# Reading an Interface Around a Lysine: A Minibinder Against PhoP

A lysine stands out on this target surface. It lies at the start of a helix, beside a proline, with an exposed tryptophan nearby, and its positive charge invites acidic partners. The target is the alkaline phosphatase synthesis transcriptional regulatory protein PhoP from Enterococcus faecalis, a response regulator, one of a family that controls transcription by binding DNA. The binder is a minibinder of 92 residues.

Target sequence: MRIDLNRFQVIVRGEAVELTPKEFELLRVLATHSGKVYSRDELLERVWGYEFAGDTRTVDVHVRHLRQKVERDPSNPEYIETLRGIGYRLKE

Starting binder sequence: SRILERIARILENGSLKEIAWFLDAIQASEELKRPRRLLREKLGADLFRELFRAEEDFYVASGGRYSEEAVSPEIRERLRRVVRRVVEALRQ

Folding the sequences together gives this model.
């Protein structure tokens, strides 16, 4: 997986995948420390900002759509891992 | 300011898909941190939050694709209405 910071694109299995700006930023944050678990609250703050009035469920919605775009099988993800009750991480 | 005038033109002339993608970038992109700050200062906290809440609701309803066809007329109109109020505020 390659990440192109200038075009909101990720190269997955040799093909470019376009992400929304928030989907891209979500992936970029996870990739900053591969293997680190980020809580939903931390992701909401880093990607949506301190003033956003929504709840952490929106993080789950974005992760679902991000998986649909980058995972070979979104229901059995190989990149973006859920740690139940804790948050999300990018697998090393 | 030229930055706010440019934002107003994009919001005024864009399709909902173009507007939503742009707002997503304003919220999440480090490169647009200054435009985001100026927008927040001009709109004030309440209108700023309303704008990005409506955009997030549009994202969720669109299944992460910003397709207008997938989004109910009510959610589309909420986003259009708040965008019109924002453009009006930027023109003052």
């Amino acid at each position: 997986m390659r990440i192109d910071l200038n075009r909101f694109q990720v190269i997955v299995r040799g093909e470019a995948v376009e992400l929304t700006p928030k989907e891209f930023e979500l992936l970029r944050v996870l990739a900053t420390h591969s293997g680190k678990v980020y809580s939903r609250d931390e992701l909401l703050e880093r990607v949506w900002g301190y003033e956003f009035a929504g709840d952490t469920r929106t993080v789950d919605v974005h992760v679902r759509h991000l998986r649909q775009k980058v995972e070979r099988d979104p229901s059995n993800p190989e990149y973006i891992e859920t740690l139940r009750g804790i948050g999300y991480r990018l697998k090393e | 300011s030229r930055i706010l005038e440019r934002i107003a033109r994009i919001l005024e002339n864009g399709s909902l898909k173009e507007i939503a993608w742009f707002l997503d970038a304003i919220q999440a992109s480090e490169e647009l941190k200054r435009p985001r700050r100026l927008l927040r200062e001009k709109l004030g906290a309440d209108l700023f939050r309303e704008l990005f809440r409506a955009e997030e609701d549009f994202y969720v309803a669109s299944g992460g694709r910003y397709s207008e066809e997938a989004v109910s007329p009510e959610i589309r109109e909420r986003l259009r209405r708040v965008v019109r109020r924002v453009v009006e505020a930027l023109r003052q």

The lysine is target K22, and the tryptophan is target W48. In the starting model, four binder side chains addressed K22 through charge or hydrogen bonds: D24, E55 and E56 formed salt bridges with it, and Q27 hydrogen-bonded to it. Binder W21 and A25 lay against target P21, and binder Y59 reached target E23, H62 and H65. Binder R40 paired with target E51. At the edge, the backbones of binder G63 and G64 hydrogen-bonded to target H65 and K69.

The structures were predicted, and so were the verdicts on binding, which were derived from them; nothing here was measured in a laboratory. Each round compared an edited binder with the working design, the best found so far, and an edit was kept only if it was predicted to improve on it.

## 1. E56K

If the binder was edited by E56K, it was predicted to bind the target less strongly. The working design stayed as it was.

Binder E56, on helix 4, had formed a salt bridge with target K22, hydrogen-bonded to W48, T58 and H62, and rested against W48, F52 and T58. K56 turned instead to target D55, forming a salt bridge there and keeping contact with T58. The likely reason for the loss is charge: a lysine cannot pair with K22, and the new partner did not make up for the old ones.

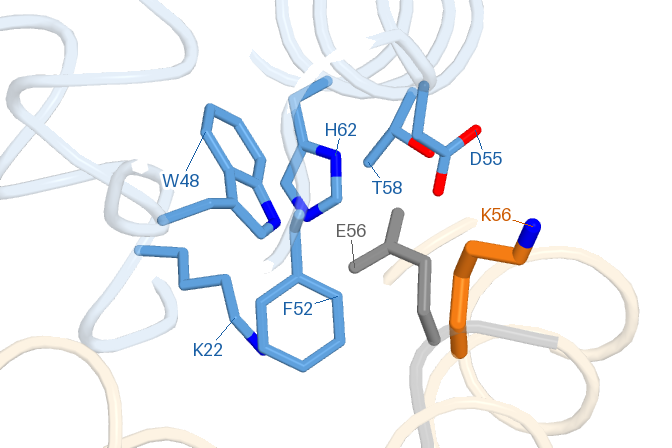
Close-up of E56K, with the old side chain in gray, the new one in orange, and target residues K22, W48, F52, D55, T58 and H62 in blue. Throughout, dashed lines are the polar contacts of just the one model drawn; some don't hold up in repeat predictions, and the text doesn't count them.

## 2. E56F

Here was the call for E56F: predicted binding was down. The edit was not carried forward.

F56 lay against target T58, V61 and H62, but it gave up the salt bridge with K22 and every hydrogen bond that E56 had made. Nearby, binder Q27 lost its hydrogen bond to the backbone of W48, while Y59 gained one to H65. Phenylalanine brings greasy surface but no charge, so the result again suggests that an acidic group near K22 was worth more than added nonpolar contact.

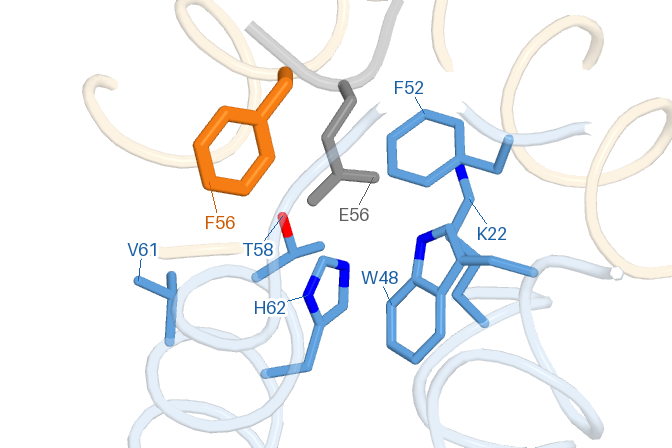
Close-up of E56F beside target residues K22, W48, F52, T58, V61 and H62.

## 3. F48R

Once the F48R variant was modelled, the binder was predicted to bind the target more loosely. The working design was retained.

Binder F48, on helix 4, had only grazed target E51. R48 formed a salt bridge with that residue, a sensible match of opposite charges. Elsewhere, however, binder E56 lost its contacts with target W48 and F52, and Q27 lost its hydrogen bond to the backbone of W48. Perhaps the new charge pair cost more in the neighboring contacts than it returned, though the contacts alone do not prove it.

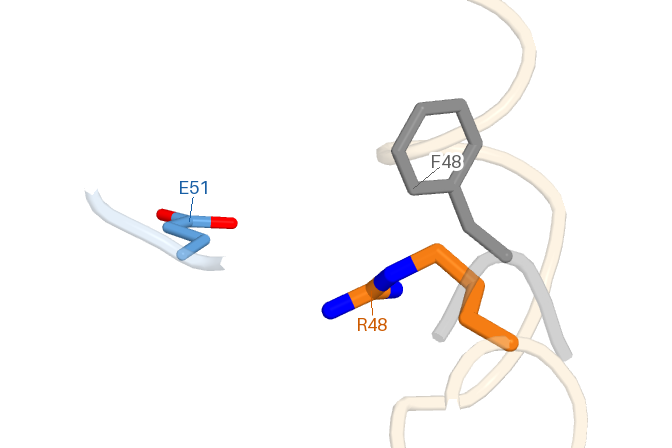
Close-up of F48R and its neighbor on the target, E51.

## 4. E56Q/Y59E

Mutations E56Q/Y59E, binding call: predicted to be greatly weakened relative to the working design. Neither edit was kept.

Before the change, E56 held K22 by charge, and Y59, one helical turn further along, lay against target E23, H62 and H65 with a hydrogen bond to E23. With both replaced, the model could not settle on a reliable placement for the binder, so there are no new contacts to interpret. One plausible factor is that E59 would put a negative charge near target E23, where like charges repel. The pair alone does not show how much each edit contributed.

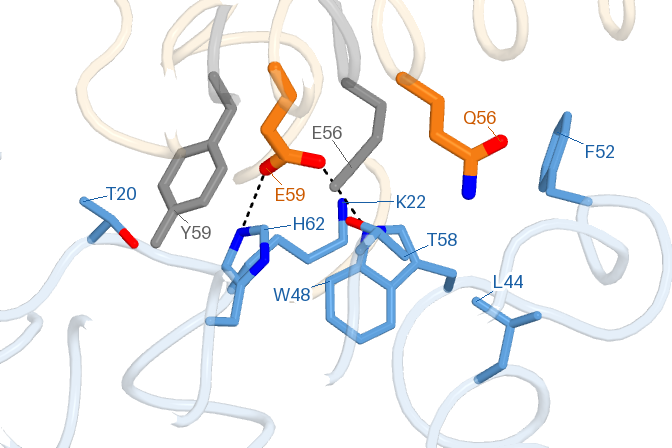
Close-up of E56Q/Y59E with target residues T20, K22, L44, W48, F52, T58 and H62.

## 5. E56Q

Given E56Q, the model expected diminished binding. The working design did not change.

This round isolated one half of the previous pair. Q56 kept a hydrogen bond to target T58 but lost the salt bridge with K22 and the other contacts of E56. Binder R53 gained a salt bridge with target D55, which did not rescue the prediction. Glutamine is close to glutamate in size but carries no charge, so charge is the likely difference. The fall was smaller than for E56Q/Y59E, which suggests that Y59E had added harm of its own.

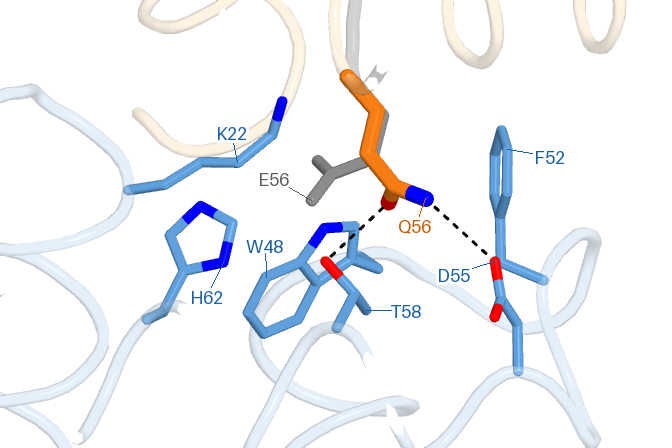
Close-up of E56Q near target residues K22, W48, F52, D55, T58 and H62.

## 6. F52A

If the binder was edited by F52A, it was predicted to bind the target less strongly. The edit was set aside.

Both chains have a phenylalanine numbered 52. The binder's, on helix 4, had only brushed the target's, whereas A52 rested against it. The local contact therefore does not explain the loss. The visible damage lay around it: binder D24 lost its salt bridge with target K22, and E56 lost its contact with W48 and its hydrogen bond to T58. Perhaps removing a large aromatic side chain let the neighboring contacts shift.

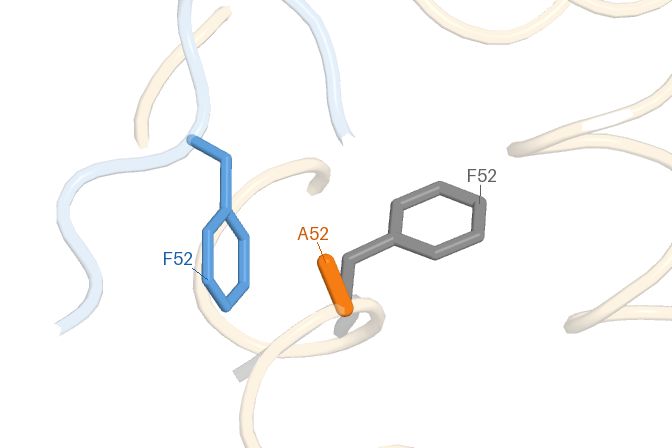
Close-up of the binder edit F52A facing target F52.

## 7. R49H/R53F

Here was the call for R49H/R53F: predicted binding was down. The working design carried on without them.

H49 kept the side-chain hydrogen bond to the backbone of target E51 that R49 had made, and it added contact with target F52. F53 lay against target F52 and G54, where R53 had made only light contact with that stretch. Meanwhile, binder E56 lost its contacts with F52 and T58. R53F removed a positive charge close to acidic target D55, which may be part of the reason, but the two edits were not separated.

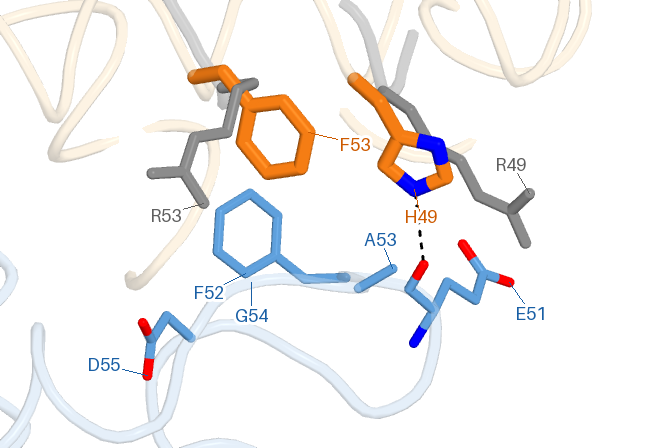
Close-up of R49H/R53F beside target residues E51, F52, A53, G54 and D55.

## 8. L23I/S29F

Once the L23I/S29F variant was modelled, the binder was predicted to bind the target more tightly. Both edits were adopted into the working design.

Neither original residue had a lasting contact with the target, and I23, on helix 2, still had none. F29, in the loop after that helix, settled against target F8 and P21. Binder A28 also came to rest on P21, and Y59 on T20, while E56 lost its contacts with W48 and T58 but kept its salt bridge with K22. The plausible gain is the aromatic ring of F29 covering nonpolar target surface. Since the edits came together, a contribution from L23I cannot be excluded.

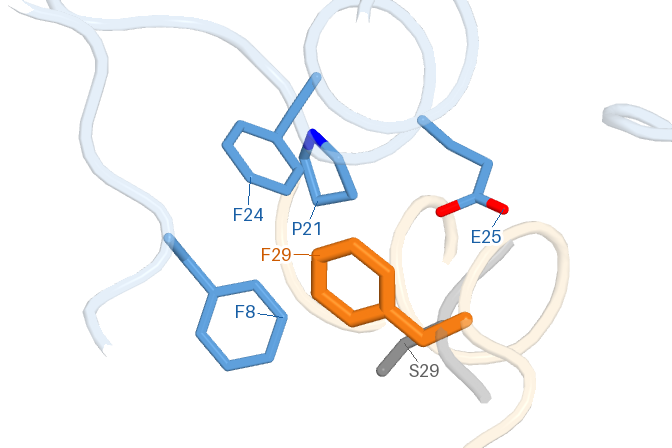
Close-up of S29F, from the pair L23I/S29F, with target residues F8, P21, F24 and E25.

## 9. A25R/F52W

Mutations A25R/F52W, binding call: predicted to be greatly weakened relative to the working design. Both were dropped.

Binder R25, on helix 2, still touched target P21, as A25 had, and binder W52 still touched target F52, as F52 had. Binder W21 even gained contact with target E18 and T20. Against this stood little more than the loss of a hydrogen bond between binder E56 and target T58. These contacts do not explain so large a fall, and the pair does not reveal which edit was responsible.

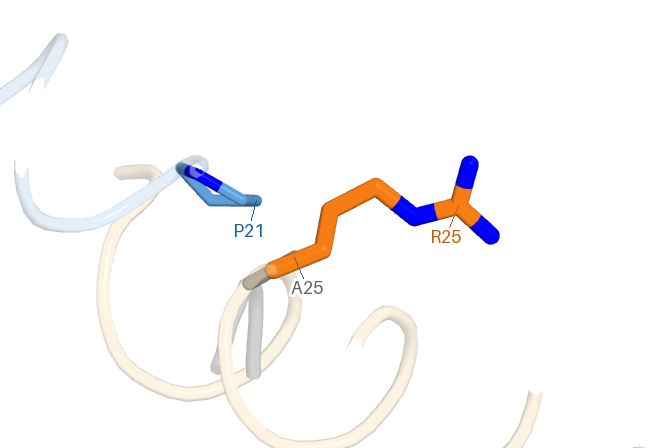
Close-up of A25R, tried together with F52W, next to target P21.

## 10. Y59S/Y66S

Given Y59S/Y66S, the model expected greatly diminished binding. The working design kept both tyrosines.

Y59 had been in contact with target T20, E23, H62 and H65, and had hydrogen-bonded to E23. S59 did little more than approach H65. Y66, in the loop beyond helix 4, had rested on T20, and S66 had no lasting contact. Binder E56 regained contact with W48 and T58, but that was small compensation. The likely reason is the loss of large aromatic surface, with Y59 giving up the most contacts, although the two edits were not tested apart.

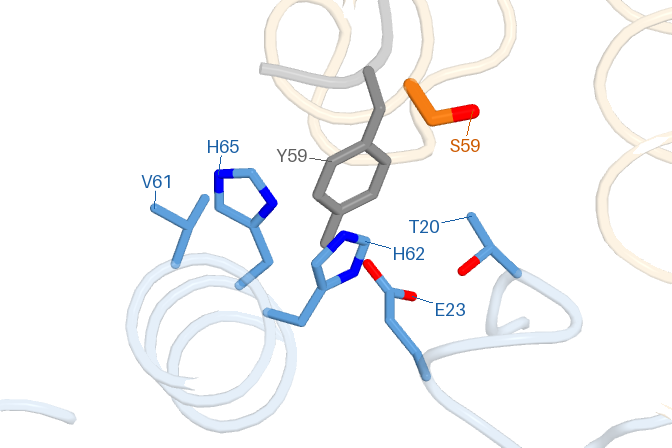
Close-up of Y59S, tried together with Y66S, with target residues T20, E23, V61, H62 and H65.

## 11. Q27T/E55F

If the binder was edited by Q27T/E55F, it was predicted to bind the target less strongly. The edits were not kept.

Binder Q27 had hydrogen-bonded to target K22 and to the backbone of W48, while lying against both residues. T27 kept only the hydrogen bond to K22. Binder E55 had held K22 by a salt bridge, and F55 made only glancing contact with it. The loss of a negative charge facing K22 is a reasonable explanation, with the shorter side chain at 27 perhaps adding to it. The shares remain unknown.

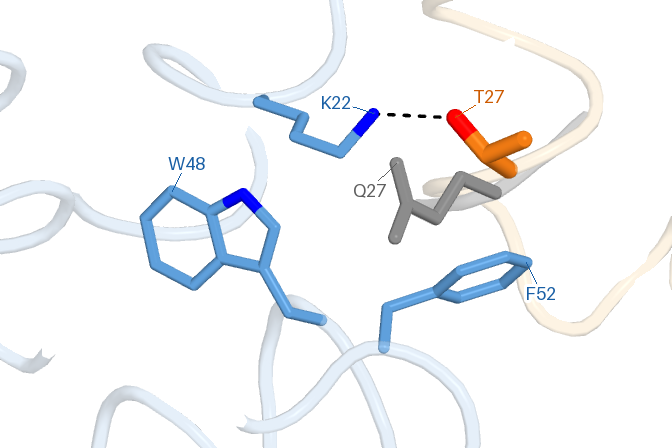
Close-up of Q27T, tried together with E55F, near target residues K22, W48 and F52.

## 12. G64S

Here was the call for G64S: predicted binding was flat. With no gain, the working design kept its glycine.

G64 lies in the loop after helix 4, and its backbone hydrogen-bonded to target K69. S64 preserved that bond, added hydrogen bonds to E23 and K69, and rested against H65. In exchange, the backbone of binder G63 lost its hydrogen bond to H65. The small polar side chain seems to have been accommodated, with gains and losses roughly balanced.

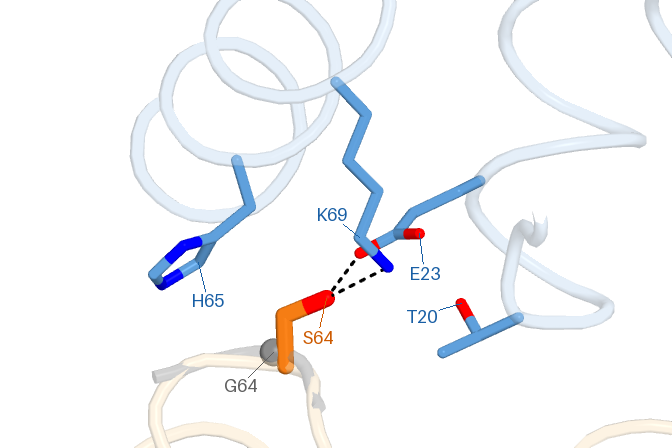
Close-up of G64S with target residues T20, E23, H65 and K69.

## 13. A25K

Once the A25K variant was modelled, the binder was predicted to bind the target as before. The edit was not adopted.

K25 kept the contact with target P21, and binder W21 gained contacts with E18, L19 and T20. The extra contacts brought no predicted benefit, and they do not say why. The round does shed light on A25R/F52W: a long, positive side chain at 25 was not harmful in itself. That casts some suspicion on F52W, though lysine is not arginine and F52W was never tried alone.

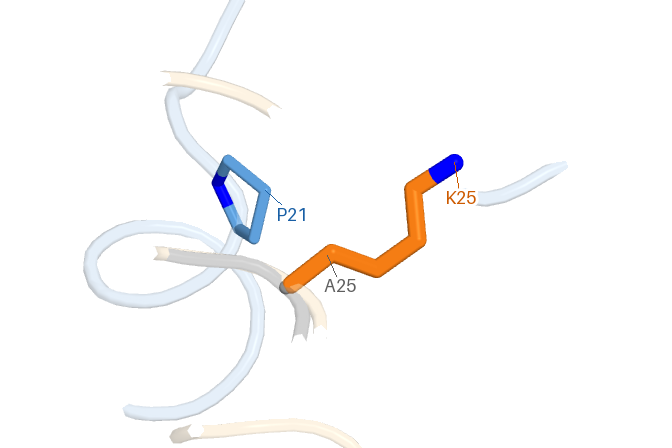
Close-up of A25K against target P21.

## 14. E30P

Mutation E30P, binding call: predicted to be improved relative to the working design. The edit was adopted.

Binder E30 sits in the loop after helix 2, next to F29, and had no lasting contact with the target. P30 lay against target E25 and R28. Its neighbors gained too: F29 reached target F24, and binder E31 formed a salt bridge with target R28. The likely benefit is that proline's compact nonpolar ring gave the loop more surface in contact with the target helix.

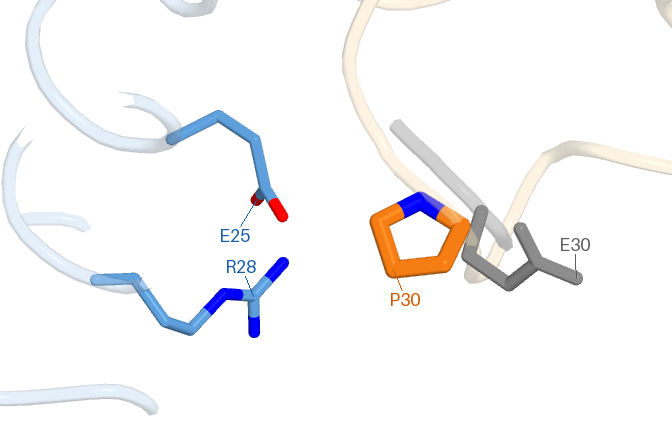
Close-up of E30P beside target residues E25 and R28.

## 15. A28N

Given A28N, the model expected greatly diminished binding. The working design kept its alanine.

Binder A28, on helix 2, rested against target P21 and K22. N28 kept those contacts, added E25, and used its side chain to hydrogen-bond to the backbone of V47. Yet binder Q27 lost its contacts with K22 and W48, and F29 lost F24. Asparagine is larger than alanine, and it may have crowded a tight spot and displaced its neighbors. A new hydrogen bond was not enough to offset that.

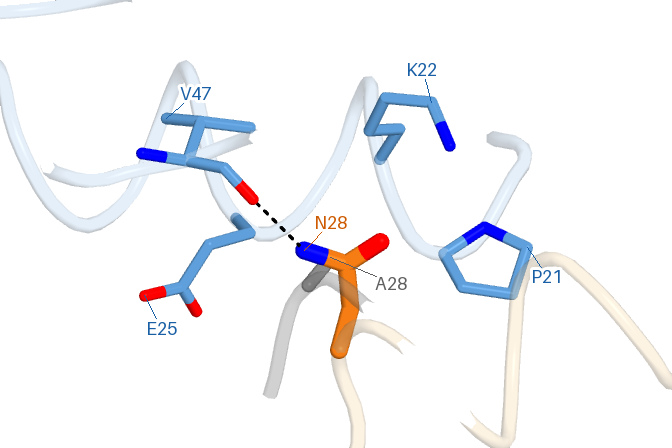
Close-up of A28N with target residues P21, K22, E25 and V47.

## 16. G63L

If the binder was edited by G63L, it was predicted to bind the target just as strongly. The glycine stayed in the working design.

The backbone of binder residue 63 hydrogen-bonded to target H65 before and after the change. The leucine side chain also rested against H65, yet this brought no predicted gain. Because that bond comes from the backbone, a new side chain could leave it intact, which fits the unchanged result.

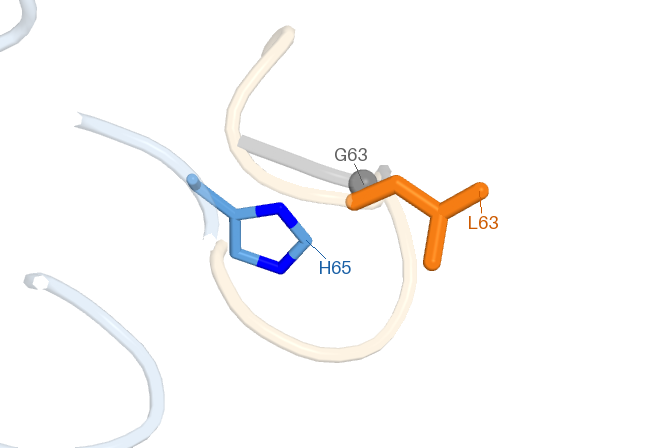
Close-up of G63L at target H65.

## 17. Q27K/R49Y

Here was the call for Q27K/R49Y: predicted binding was sharply down. Neither edit was carried forward.

K27 kept the side-chain hydrogen bond to the backbone of target W48 and touched K22, W48 and F52, but it lost the hydrogen bond to K22. Y49 lay against target E51 and F52, which R49 had only skimmed in the working design. More contact, then, did not mean better predicted binding. A plausible reason is that K27 set a second positive charge against K22, though R49Y may also have contributed.

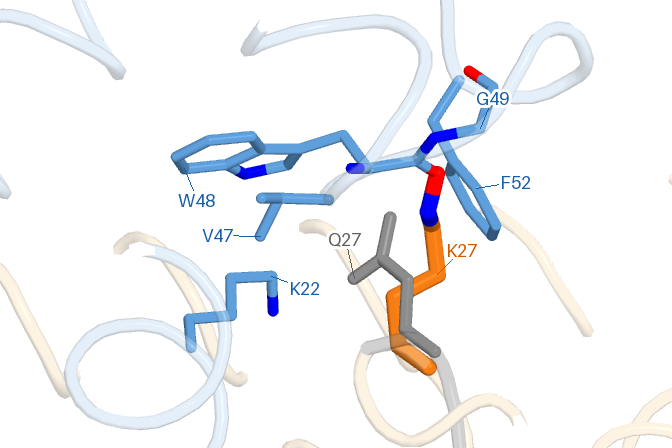
Close-up of Q27K, tried together with R49Y, near target residues K22, V47, W48, G49 and F52.

## 18. A28Y/E56F

Once the A28Y/E56F variant was modelled, the binder was predicted to bind the target much more loosely. The working design was unchanged.

Y28 touched target P21 and E25 and hydrogen-bonded to E25, but lost contact with K22. F56 touched T58 and H62, and again lacked the salt bridge with K22. Binder Q27 lost its contact with W48 and its hydrogen bond to that residue's backbone, and F29 lost F24. E56F alone had already been unfavorable in the starting design, and the bulk of Y28 may have added crowding, as suspected for A28N.

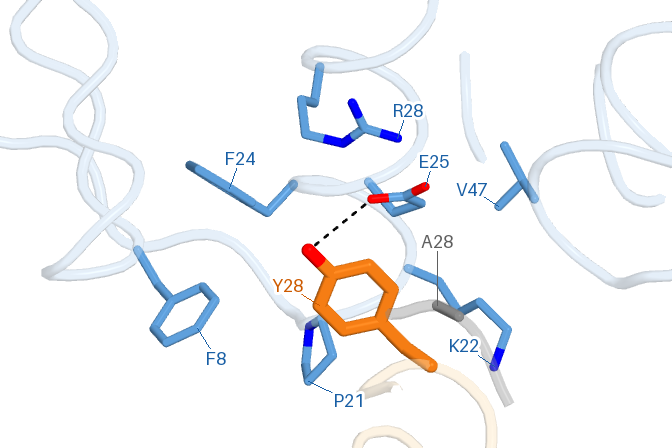
Close-up of A28Y, tried together with E56F, with target residues F8, P21, K22, F24, E25, R28 and V47.

## 19. R49S

Mutation R49S, binding call: predicted to be unchanged relative to the working design. The edit was not adopted.

Binder R49 had been only lightly in touch with target E51 and F52, and S49 had no lasting contact at all. Binder F52 also lost its contact with target F52. Since R49 had contributed so little contact, its removal plausibly cost little.

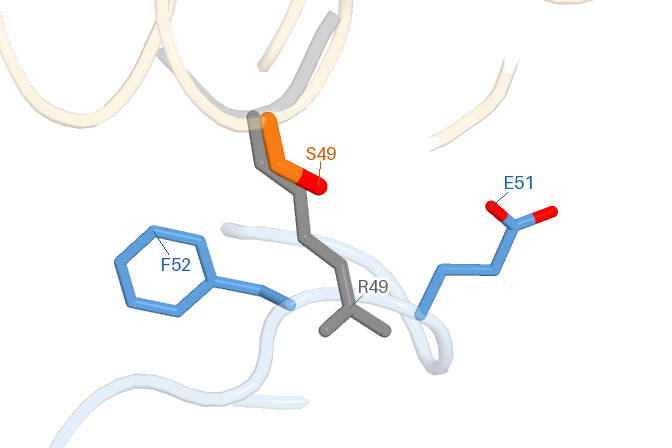
Close-up of R49S near target residues E51 and F52.

## The final design

The best design overall was the working design that emerged from E30P, carrying L23I, S29F and E30P together. It was predicted to bind far more strongly than the starting binder.

Final binder sequence: SRILERIARILENGSLKEIAWFIDAIQAFPELKRPRRLLREKLGADLFRELFRAEEDFYVASGGRYSEEAVSPEIRERLRRVVRRVVEALRQ

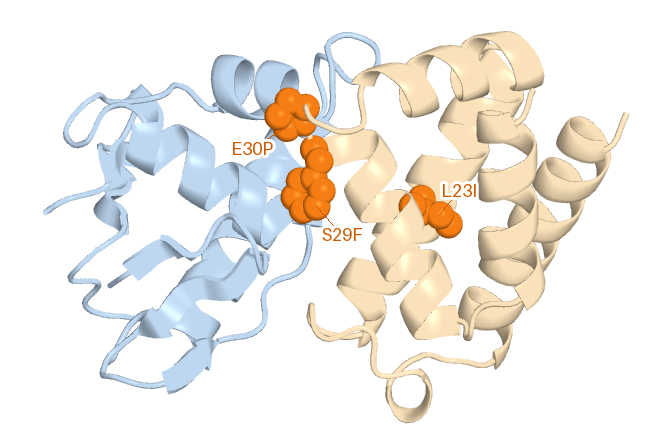
The whole final complex, with the target in pale blue, the binder in pale orange, and the edited residues L23I, S29F and E30P as orange spheres.

## What this target wants from a binder

The predictions favored negative charge around target K22. At binder position 56, lysine, phenylalanine and glutamine each lowered predicted binding when tried alone, so glutamate is the best-supported choice. E55 and D24 also pair with K22, but E55 was changed only alongside Q27, and D24 was never changed. At position 27, glutamine suited K22 and W48 better than the alternatives in the pairs tested, and a positive charge there looks risky.

Beside target F8, P21 and F24, the predictions favored nonpolar surface from the loop after helix 2. F29 and P30 supply it, although the credit for F29 is shared with L23I. Position 28, at the end of that helix, seems to need something small: asparagine was strongly unfavorable, and tyrosine was too, in company with E56F.

An aromatic residue at 59 appears well matched to target T20, E23, H62 and H65, with the reservation that it was always changed as part of a pair. Phenylalanine is the safest choice at binder positions 48 and 52, even though its direct contacts there are slight. R40 and R53 complement acidic target E51 and D55, but neither was tested alone.

Other positions were more forgiving. A25K, G63L, G64S and R49S left predicted binding about where it was, so these sites offer room for change but little sign of gain. The main things to avoid are losing negative charge near K22, placing positive charge against it, enlarging residue 28, and trimming the aromatic surface around residue 59. It is also unwise to judge an edit by the contacts it adds, since several edits here gained contacts and were still predicted to bind less well.